Heavy-chain and light-chain substitutions in an antibody Fv against a YggL family protein

The surface covered by the binder was a compact patch of a YggL family protein from an unclassified Caballeronia. It combined the end of a helix, including target residues E85, I86, Q89, L91 and E92, with the loop that follows, R94 to I100, and a second loop at V30 and Q31. The patch was mixed in character: acidic at E85, E92 and D99, polar at Q89, and nonpolar at V30, P95, I98 and I100. The binder was an antibody Fv, with a heavy and a light chain. All structures and outcomes given here were computed by a prediction model; none has been tested at the bench.

Target sequence: MAKNYNRRQRKKLHLGEFQELVFRARAQLVQALDAEQIDILIDTFLEECVEANGMLVCGGINEDGLAFCVQSERLRGSATDSQREIMRQWLEGRPEFIDIEISALMDGWYGYPDD

Starting binder sequence: VH: QVQLQESGPGLVAPSQSLSITCTVSGFSLTSDRVNWVRQPPGKGLEWLGMIWGTGSTDYNSALKSRLSISKDNSKSQVFLKMNSLHTDDTARYYCARGYNRRLDYWGQGTTVTVSS VL: DIVLTQSPASLSASVGETVTITCRASGNINILVAWYQQKQGKSPQLLVYYATRLADGVPSRFSGSGSGTQYSLKINSLQPDDFGSYYCQHSYKGYTFGGGTKLEIK

Structure prediction before any mutation:
Amino acid sequence: MAKNYNRRQRKKLHLGEFQELVFRARAQLVQALDAEQIDILIDTFLEECVEANGMLVCGGINEDGLAFCVQSERLRGSATDSQREIMRQWLEGRPEFIDIEISALMDGWYGYPDD
Amino acid sequence: QVQLQESGPGLVAPSQSLSITCTVSGFSLTSDRVNWVRQPPGKGLEWLGMIWGTGSTDYNSALKSRLSISKDNSKSQVFLKMNSLHTDDTARYYCARGYNRRLDYWGQGTTVTVSS
Amino acid sequence: DIVLTQSPASLSASVGETVTITCRASGNINILVAWYQQKQGKSPQLLVYYATRLADGVPSRFSGSGSGTQYSLKINSLQPDDFGSYYCQHSYKGYTFGGGTKLEIK
């Protein structure tokens, strides 16, 4: 914004009001799950946590744990701190997970100034 | 660092309501959850409930009908309300921060006596 | 609705001894167990979480173990400062404390 971009430029460059924020979620499984258990867990996660709360995710759940990058389902939208806390609460409410980590919001296109 | 401090009425009559305030510092109520735990004199710890960063609450099922937990994020305060007090509700009341399935920081507690 | 049963309820031991306190759950709690120490007149303090992990600053003479429904806290080489009450707590679909174990000096 310090470069005086107009609205069209900001939109194409994903700057200002067109920034798209994301966050990462990670957790470990208490114990390994078989493929059927993982499928059920993924479906439950997608329905109760992700879809119910306007999120879109990329990643997965496997025998070791959960790792996702989380974004808004809205076109060009940003994930929110409220969605971060909803994700934390859902994961901590499930008996399958430990070592739950929810990152700060970060720029989904440019990343962050520091890693 | 992380600190929690309870403030309550001390003495309350039976059938009245209890209100206790937990004032926190060193962490944000929008991200970390706060739990309420009580301990009757000479007895063990009893979990009462918690409030999540989201504002959602969970309660001990045996006490749920009498409990209400709320917060004011901007004042860093969490509130416990318990209705219809009995003398058995006499206890030391603690608030504690919950983090990854454990209560890692505790207040010093406040004693509430329920007596006529 | 998972209940924790601690044993023993009370225990006497001398400085230098090793003691074990047990916590039994009425159903599988998948290592979602924490242990707390409470000295007389003080607030509880976290000792162990996830059944086996020591909290920061807790001496290595404390150790946790167990799985499924059976969990233990072991205190090697008791020190004078270790006397007090000990509580297990699960975080499996809610929170519950065990009834406590009072550790007294013999």
């Amino acid at each position: 914004m310090a470069k005086n971009y107009n609205r069209r430029q900001r939109k194409k460059l994903h700057l200002g009001e067109f920034q798209e924020l994301v966050f990462r979620a990670r957790a470990q499984l208490v114990q390994a799950l078989d493929a059927e258990q993982i499928d059920i867990l993924i479906d439950t996660f997608l329905e109760e946590c992700v879809e119910a709360n306007g999120m879109l995710v990329c990643g997965g759940i496997n025998e070791d744990g959960l790792a996702f990058c989380v974004q808004s389902e809205r076109l060009r939208g940003s994930a929110t701190d409220s969605q971060r806390e909803i994700m934390r609460q859902w994961l901590e409410g499930r008996p399958e997970f430990i070592d739950i980590e929810i990152s700060a919001l970060m720029d989904g296109w440019y990343g962050y100034p520091d890693d | 660092q992380v600190q929690l401090q309870e403030s309550g009425p001390g003495l309350v009559a039976p059938s009245q309501s209890l209100s206790i305030t937990c004032t926190v510092s060193g962490f944000s109520l929008t991200s970390d959850r706060v739990n309420w735990v009580r301990q009757p004199p000479g007895k063990g710890l009893e979990w009462l409930g918690m409030i999540w960063g989201t504002g959602s609450t969970d309660y001990n099922s045996a006490l749920k009908s009498r409990l209400s937990i709320s917060k004011d994020n901007s004042k860093s305060q969490v509130f416990l309300k318990m209705n219809s007090l009995h003398t058995d509700d006499t206890a030391r009341y603690y608030c504690a921060r919950g983090y990854n399935r454990r209560l890692d920081y505790w207040g010093q507690g406040t004693t509430v006596t329920v007596s006529s | 609705d998972i209940v924790l049963t601690q044993s023993p309820a009370s225990l006497s031991a001398s400085v230098g001894e090793t003691v074990t306190i047990t916590c039994r759950a009425s159903g599988n709690i998948n290592i979602l167990v924490a242990w707390y120490q409470q000295k007389q007149g003080k607030s509880p303090q976290l000792l162990v979480y996830y059944a086996t992990r020591l909290a920061d600053g807790v001496p290595s003479r404390f150790s946790g173990s167990g799985s499924g429904t059976q969990y233990s806290l072991k205190i090697n080489s008791l020190q004078p400062d270790d006397f007090g009450s000990y509580y297990c707590q699960h975080s499996y679909k809610g929170y519950t404390f065990g009834g406590g174990t009072k550790l007294e000096i013999k």

Residues were numbered sequentially along each chain, not by an antibody numbering scheme. In the starting model, the heavy chain covered the helix and the far end of the loop. R33 formed a salt bridge with target E92, W52 lay against Q89 and E92, and T54 touched E85 and I86 while hydrogen-bonding to Q89. In CDR-H3, the N100 and R101 side chains hydrogen-bonded to the target backbone. The light chain covered the nonpolar loops: N30 and I31 met V30, L32, Y92 and K93 met P95, Y50 met I98 and D99, and R53 formed a salt bridge with D99. Each mutant below was compared with the reference, meaning the best design up to that point.

Once the heavy-chain S56H+R101M mutant was considered, binding to the target was expected to decrease greatly relative to the reference, which was retained. S56, in CDR-H2, had made only slight contact with target Q89, whereas R101, in CDR-H3, had hydrogen-bonded through its side chain to the backbone of E92, R94 and F97. The mutant was not placed reliably, so its new contacts could not be read. Methionine cannot replace arginine's hydrogen bonds, which may have contributed, but the two substitutions were not separated.

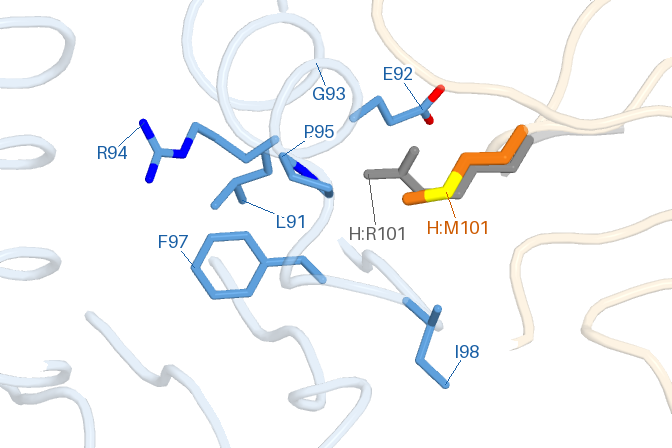
Close-up of heavy-chain R101M laid onto the earlier design's pose, with the old side chain in gray, the new one in orange and target residues, including E92, R94 and F97, in blue. Only one of the repeated predictions is pictured each time, with dashes for its possible hydrogen bonds; the text goes by what most predictions agree on, which may be fewer bonds.

Heavy-chain W52Y+N100H was likely, relative to the reference, to be strongly detrimental to binding the target, and it was not carried forward. W52 had covered target Q89 and E92 from CDR-H2, while N100 had rested against I100 and hydrogen-bonded to its backbone. Again the model gave no dependable placement. Tyrosine offers less aromatic surface than tryptophan, and histidine is a bulkier ring than asparagine; either change may have hurt, and the result does not say which.

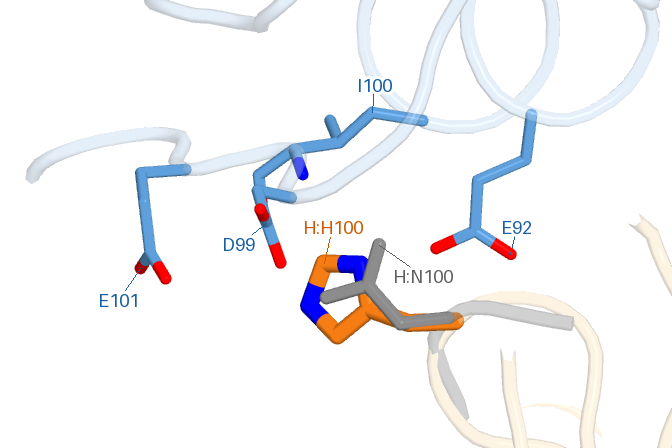
Close-up of heavy-chain N100H laid onto the earlier design's pose, with target residues E92, D99, I100 and E101.

The effect of light-chain K93Y on target engagement was predicted to be improved relative to the reference, by a plain margin, and this mutant became the new reference. Residue 93 sits in CDR-L3, and both the old lysine and the new tyrosine lay against target P95. The contact partner was therefore unchanged. A plausible inference is that an uncharged aromatic ring suits the nonpolar face of proline better than a flexible, charged chain.

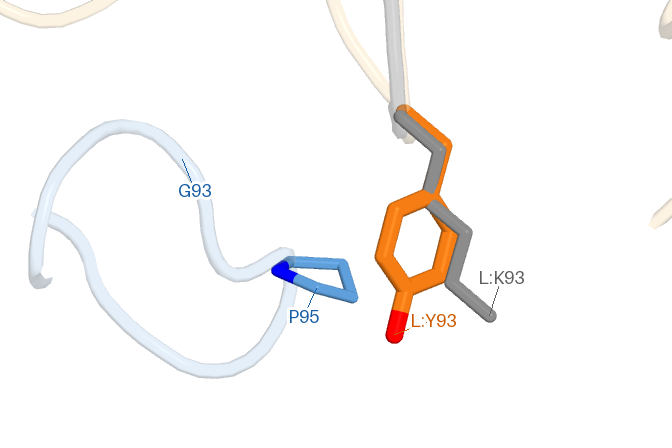
Close-up of light-chain K93Y, with target residues G93 and P95.

In comparison to the reference, the mutant carrying heavy-chain N100M showed a large predicted loss of affinity for the target, and the reference stood. N100 had touched target D99 and I100 and hydrogen-bonded to the I100 backbone. No trustworthy pose was obtained for M100. Methionine fills space but cannot supply that side-chain hydrogen bond, which probably explains at least part of the loss.

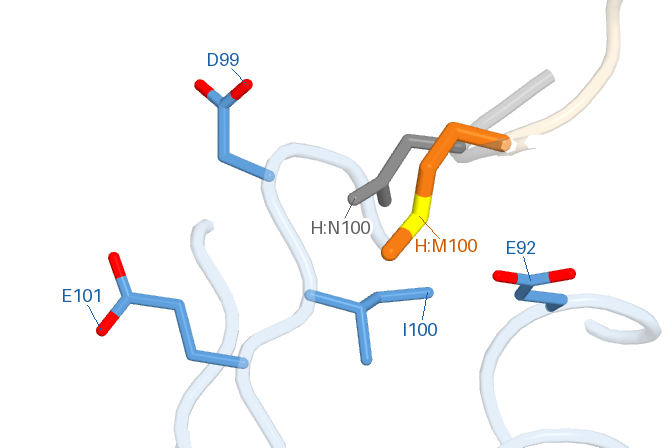
Close-up of heavy-chain N100M, with target residues E92, D99, I100 and E101.

In the event of heavy-chain R101K+light-chain Y50R, affinity for the target was predicted to fall sharply, and the pair was dropped. K101 kept side-chain hydrogen bonds to the backbone of target R94 and F97 and touched E92. In CDR-L2, R50 still met I98, gained a hydrogen bond to Q28 and formed a salt bridge with D99, but light-chain R53 lost its own salt bridge with D99. One arginine may simply have displaced the other. The contacts, mostly kept or gained, do not account for so large a loss, nor does the result show which substitution was responsible.

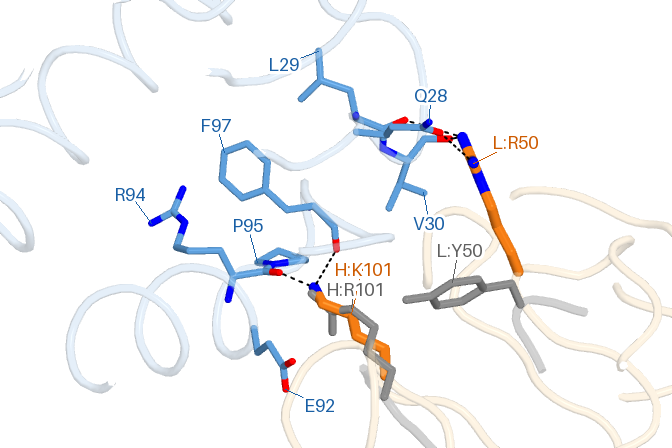
Close-up of heavy-chain R101K and light-chain Y50R, with target residues including Q28, E92, R94 and F97.

The outcome for heavy-chain S56L was listed as an unfavorable predicted effect on binding, and a large one, so the reference did not change. S56 had made only slight contact with target Q89; L56 lay more firmly against it. More contact did not mean a better prediction. Leucine cannot hydrogen-bond to the polar glutamine side chain, so a nonpolar group was probably a poor match there.

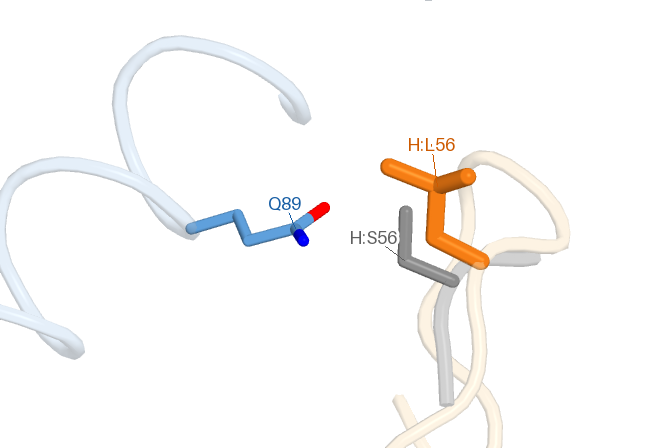
Close-up of heavy-chain S56L, with target residue Q89.

Once the heavy-chain S56N+N100Q mutant was considered, binding to the target was expected to increase plainly relative to the reference, and the pair was carried forward. N56 both touched target Q89 and hydrogen-bonded to it, where serine had done little. Q100 kept the contacts of N100: D99 and I100, with a side-chain hydrogen bond to the I100 backbone. The new amide-to-amide pairing at Q89 is a reasonable source of the gain, but the substitutions were made together and the credit cannot be divided.

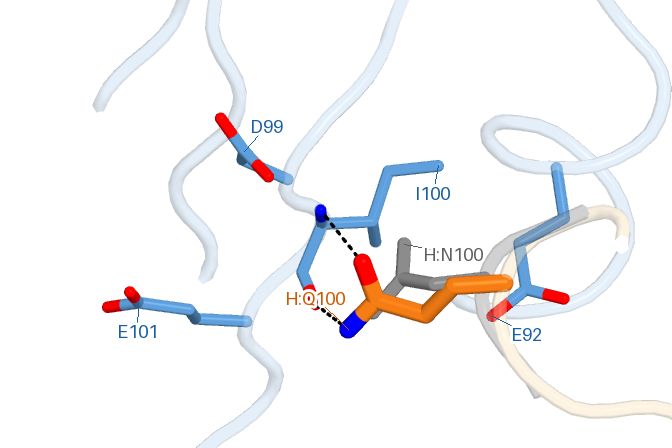
Close-up of heavy-chain N100Q, with target residues E92, D99, I100 and E101.

Light-chain L32K was likely, relative to the reference, to be strongly detrimental to binding the target, and it was rejected. L32, in CDR-L1, had rested against target P95. The model did not settle on a reliable position for K32. A charged amine is poorly suited to a nonpolar proline surface, which is the likeliest reason.

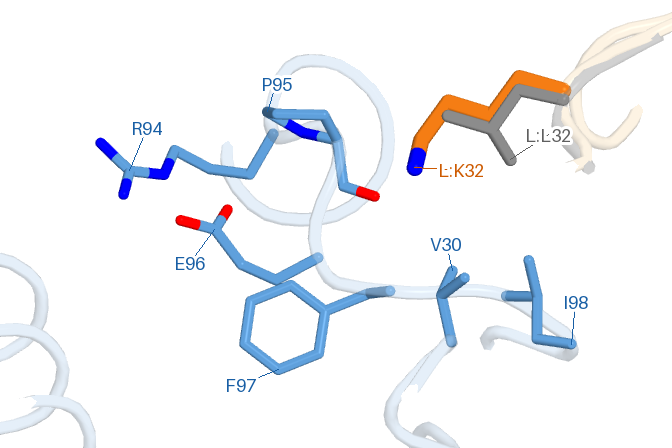
Close-up of light-chain L32K laid onto the earlier design's pose, with target residues including V30, P95 and I98.

The effect of light-chain Y92W on target engagement was predicted to be greatly reduced relative to the reference, which stayed in place. Y92, in CDR-L3, and its replacement both lay against target P95, so the listed contacts do not explain the loss. Tryptophan's greater bulk may have fitted poorly, but that is only an inference.

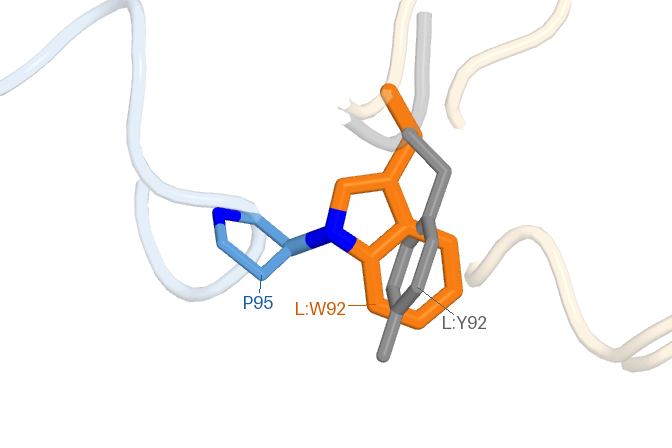
Close-up of light-chain Y92W, with target residue P95.

In comparison to the reference, the mutant carrying heavy-chain T30H showed essentially no change in predicted affinity for the target, and it was not adopted. Residue 30, in CDR-H1, made marginal contact with target E85 both before and after. With so little contact at stake, a neutral prediction is unsurprising.

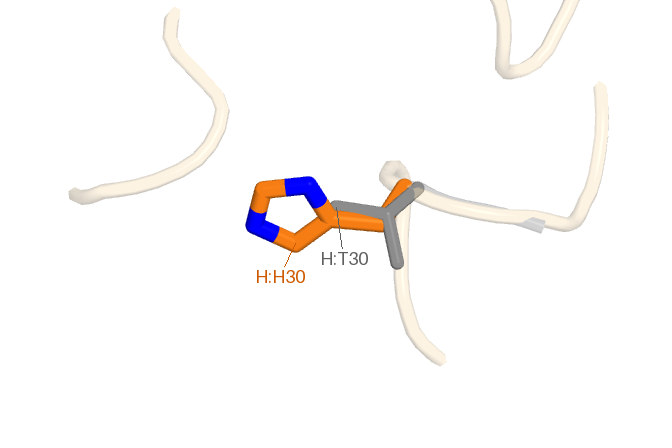
Close-up of heavy-chain T30H, with no target residue close enough to be drawn.

In the event of heavy-chain Q100R, affinity for the target was predicted to drop sharply, and the reference kept Q100. That glutamine had touched target D99 and I100 and hydrogen-bonded to the I100 backbone. R100 had no reliably modelled pose. Arginine can also hydrogen-bond, so lost bonding capacity is not the explanation; its greater size or its charge may have been hard to accommodate.

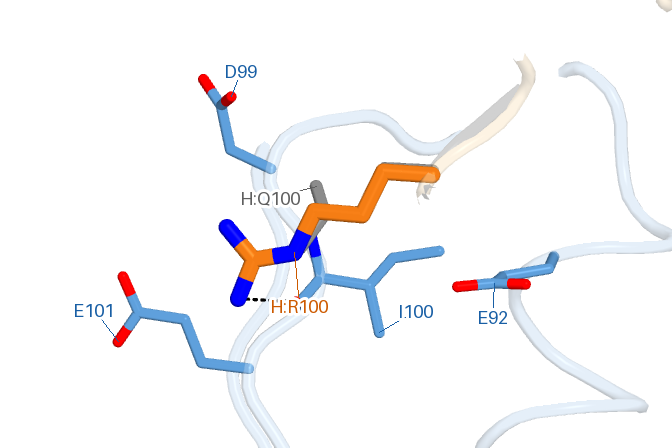
Close-up of heavy-chain Q100R, with target residues E92, D99, I100 and E101.

The outcome for heavy-chain N56D was listed as an unfavorable predicted effect on binding, again a large one, and N56 was retained. D56 still touched and hydrogen-bonded to target Q89, so the contacts alone did not reveal the problem. The substitution exchanged a neutral amide for a negative charge on a patch that includes E85 and E92, and repulsion is a plausible cause.

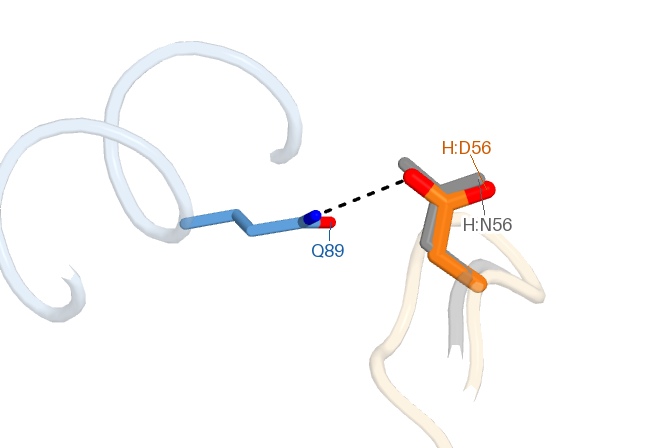
Close-up of heavy-chain N56D, with target residue Q89.

Once the heavy-chain T54S mutant was considered, binding to the target was expected to decrease greatly relative to the reference, which was left as it was. T54, in CDR-H2, had rested against target E85, I86 and Q89 while hydrogen-bonding to Q89. S54 kept the hydrogen bond but lost the packing. The missing methyl group probably mattered.

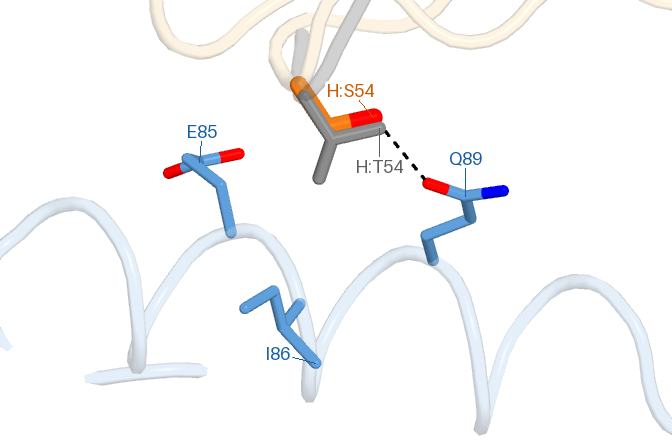
Close-up of heavy-chain T54S, with target residues E85, I86 and Q89.

Heavy-chain R33T was likely, relative to the reference, to be beneficial for binding the target, by a plain margin, and it became the new reference. R33, in CDR-H1, had formed a salt bridge with target E92; T33 made no lasting contact with the target. Light-chain Y50 also lost its hydrogen bond to the D99 backbone. The contacts therefore do not explain the gain. Perhaps the salt bridge did not repay the cost of holding a large charged side chain there.

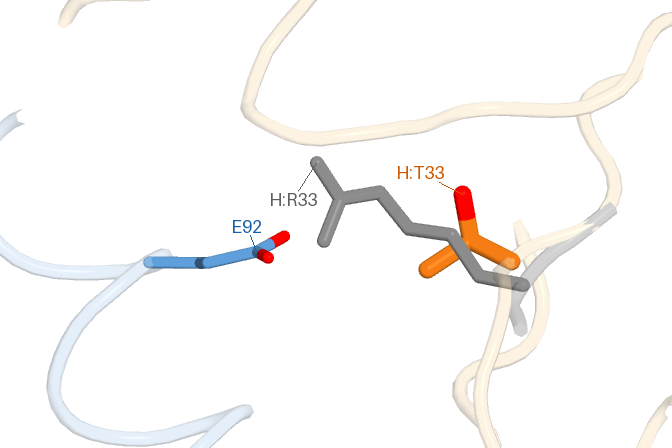
Close-up of heavy-chain R33T, with target residue E92.

The effect of light-chain N30L+L32F on target engagement was predicted to be comparable to the reference, and the pair was not adopted. L30 gained packing against target P95, F32 reached V30, P95 and I98, and I31 gained contact with I98. In exchange, Y93 lost its contact with P95. The added nonpolar contact may have been offset by that loss.

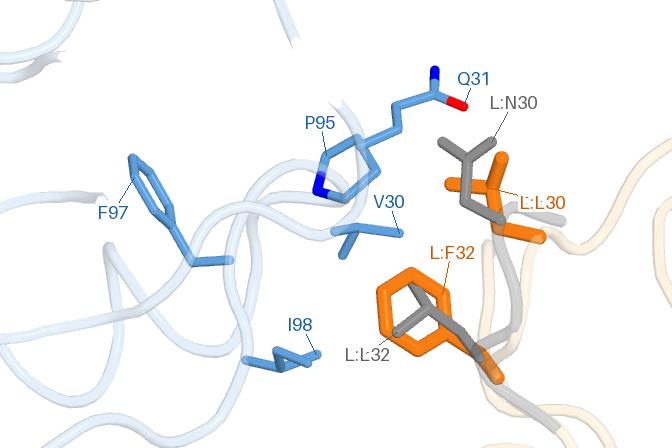
Close-up of light-chain N30L and L32F, with target residues V30, Q31, P95, F97 and I98.

In comparison to the reference, the mutant carrying heavy-chain D32S showed a plain loss of predicted affinity for the target, so D32 was kept. Neither side chain, in CDR-H1, made a lasting contact with the target, and the contacts offer no explanation. An indirect role for the aspartate within the binder is possible but was not shown.

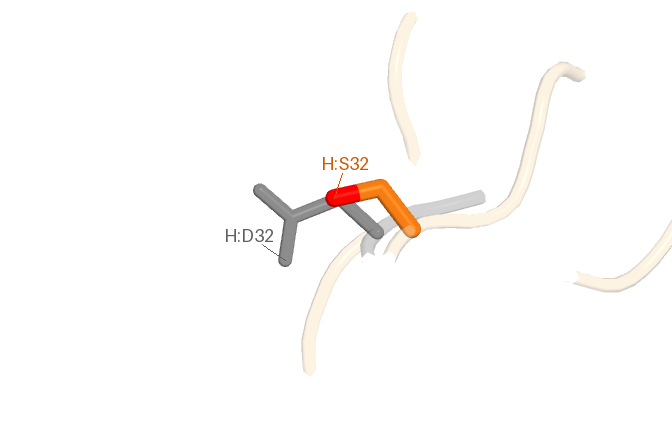
Close-up of heavy-chain D32S, with no target residue close enough to be drawn.

The overall best design was thus the one carrying heavy-chain R33T, S56N and N100Q and light-chain K93Y. It was predicted to bind far better than the starting design, with a confidently modelled interface.

Final binder sequence: VH: QVQLQESGPGLVAPSQSLSITCTVSGFSLTSDTVNWVRQPPGKGLEWLGMIWGTGNTDYNSALKSRLSISKDNSKSQVFLKMNSLHTDDTARYYCARGYQRRLDYWGQGTTVTVSS VL: DIVLTQSPASLSASVGETVTITCRASGNINILVAWYQQKQGKSPQLLVYYATRLADGVPSRFSGSGSGTQYSLKINSLQPDDFGSYYCQHSYYGYTFGGGTKLEIK

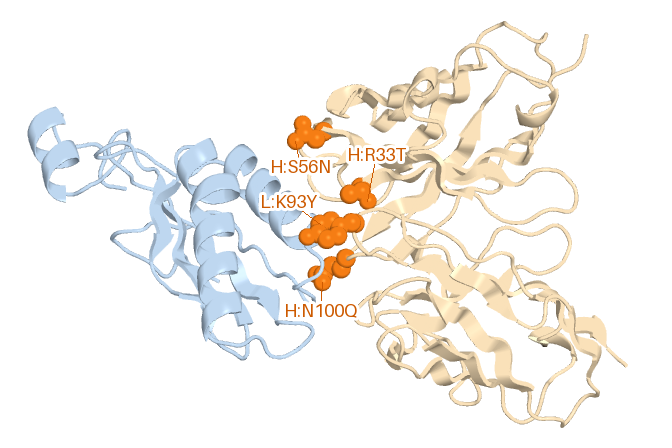
The whole final complex, with the target in pale blue, the binder in pale orange and the side chains that differ from the start as orange spheres.

Taken together, the predictions favored a binder that matches each part of this patch in polarity and size. Over the helix, heavy-chain position 56 favored a neutral amide facing target Q89, with leucine and aspartate both disfavored, and position 54 favored threonine, which adds packing to its hydrogen bond. W52 is best kept, though its replacement was tried only alongside another. At the far end of the loop, heavy-chain position 100 favored a neutral amide reaching the backbone of D99 and I100; methionine and arginine were disfavored there, and histidine was doubtful because it was tested only in a pair. R101 also reached the target backbone and is prudently kept, although neither of its replacements was tested alone. Around P95, the light chain favored uncharged side chains: leucine at 32, with phenylalanine tolerated in a pair, and tyrosine at both 92 and 93. Lysine was disfavored at 32 and inferior to tyrosine at 93, and tryptophan was disfavored at 92. R53 kept its salt bridge with D99 in the final model, and adding a second arginine at 50 is best avoided, with the caution that it was tried only in combination. Finally, contact counted for less than fit: the salt bridge from heavy-chain R33 to E92 proved dispensable in the predictions, while D32, which did not touch the target, was still worth keeping.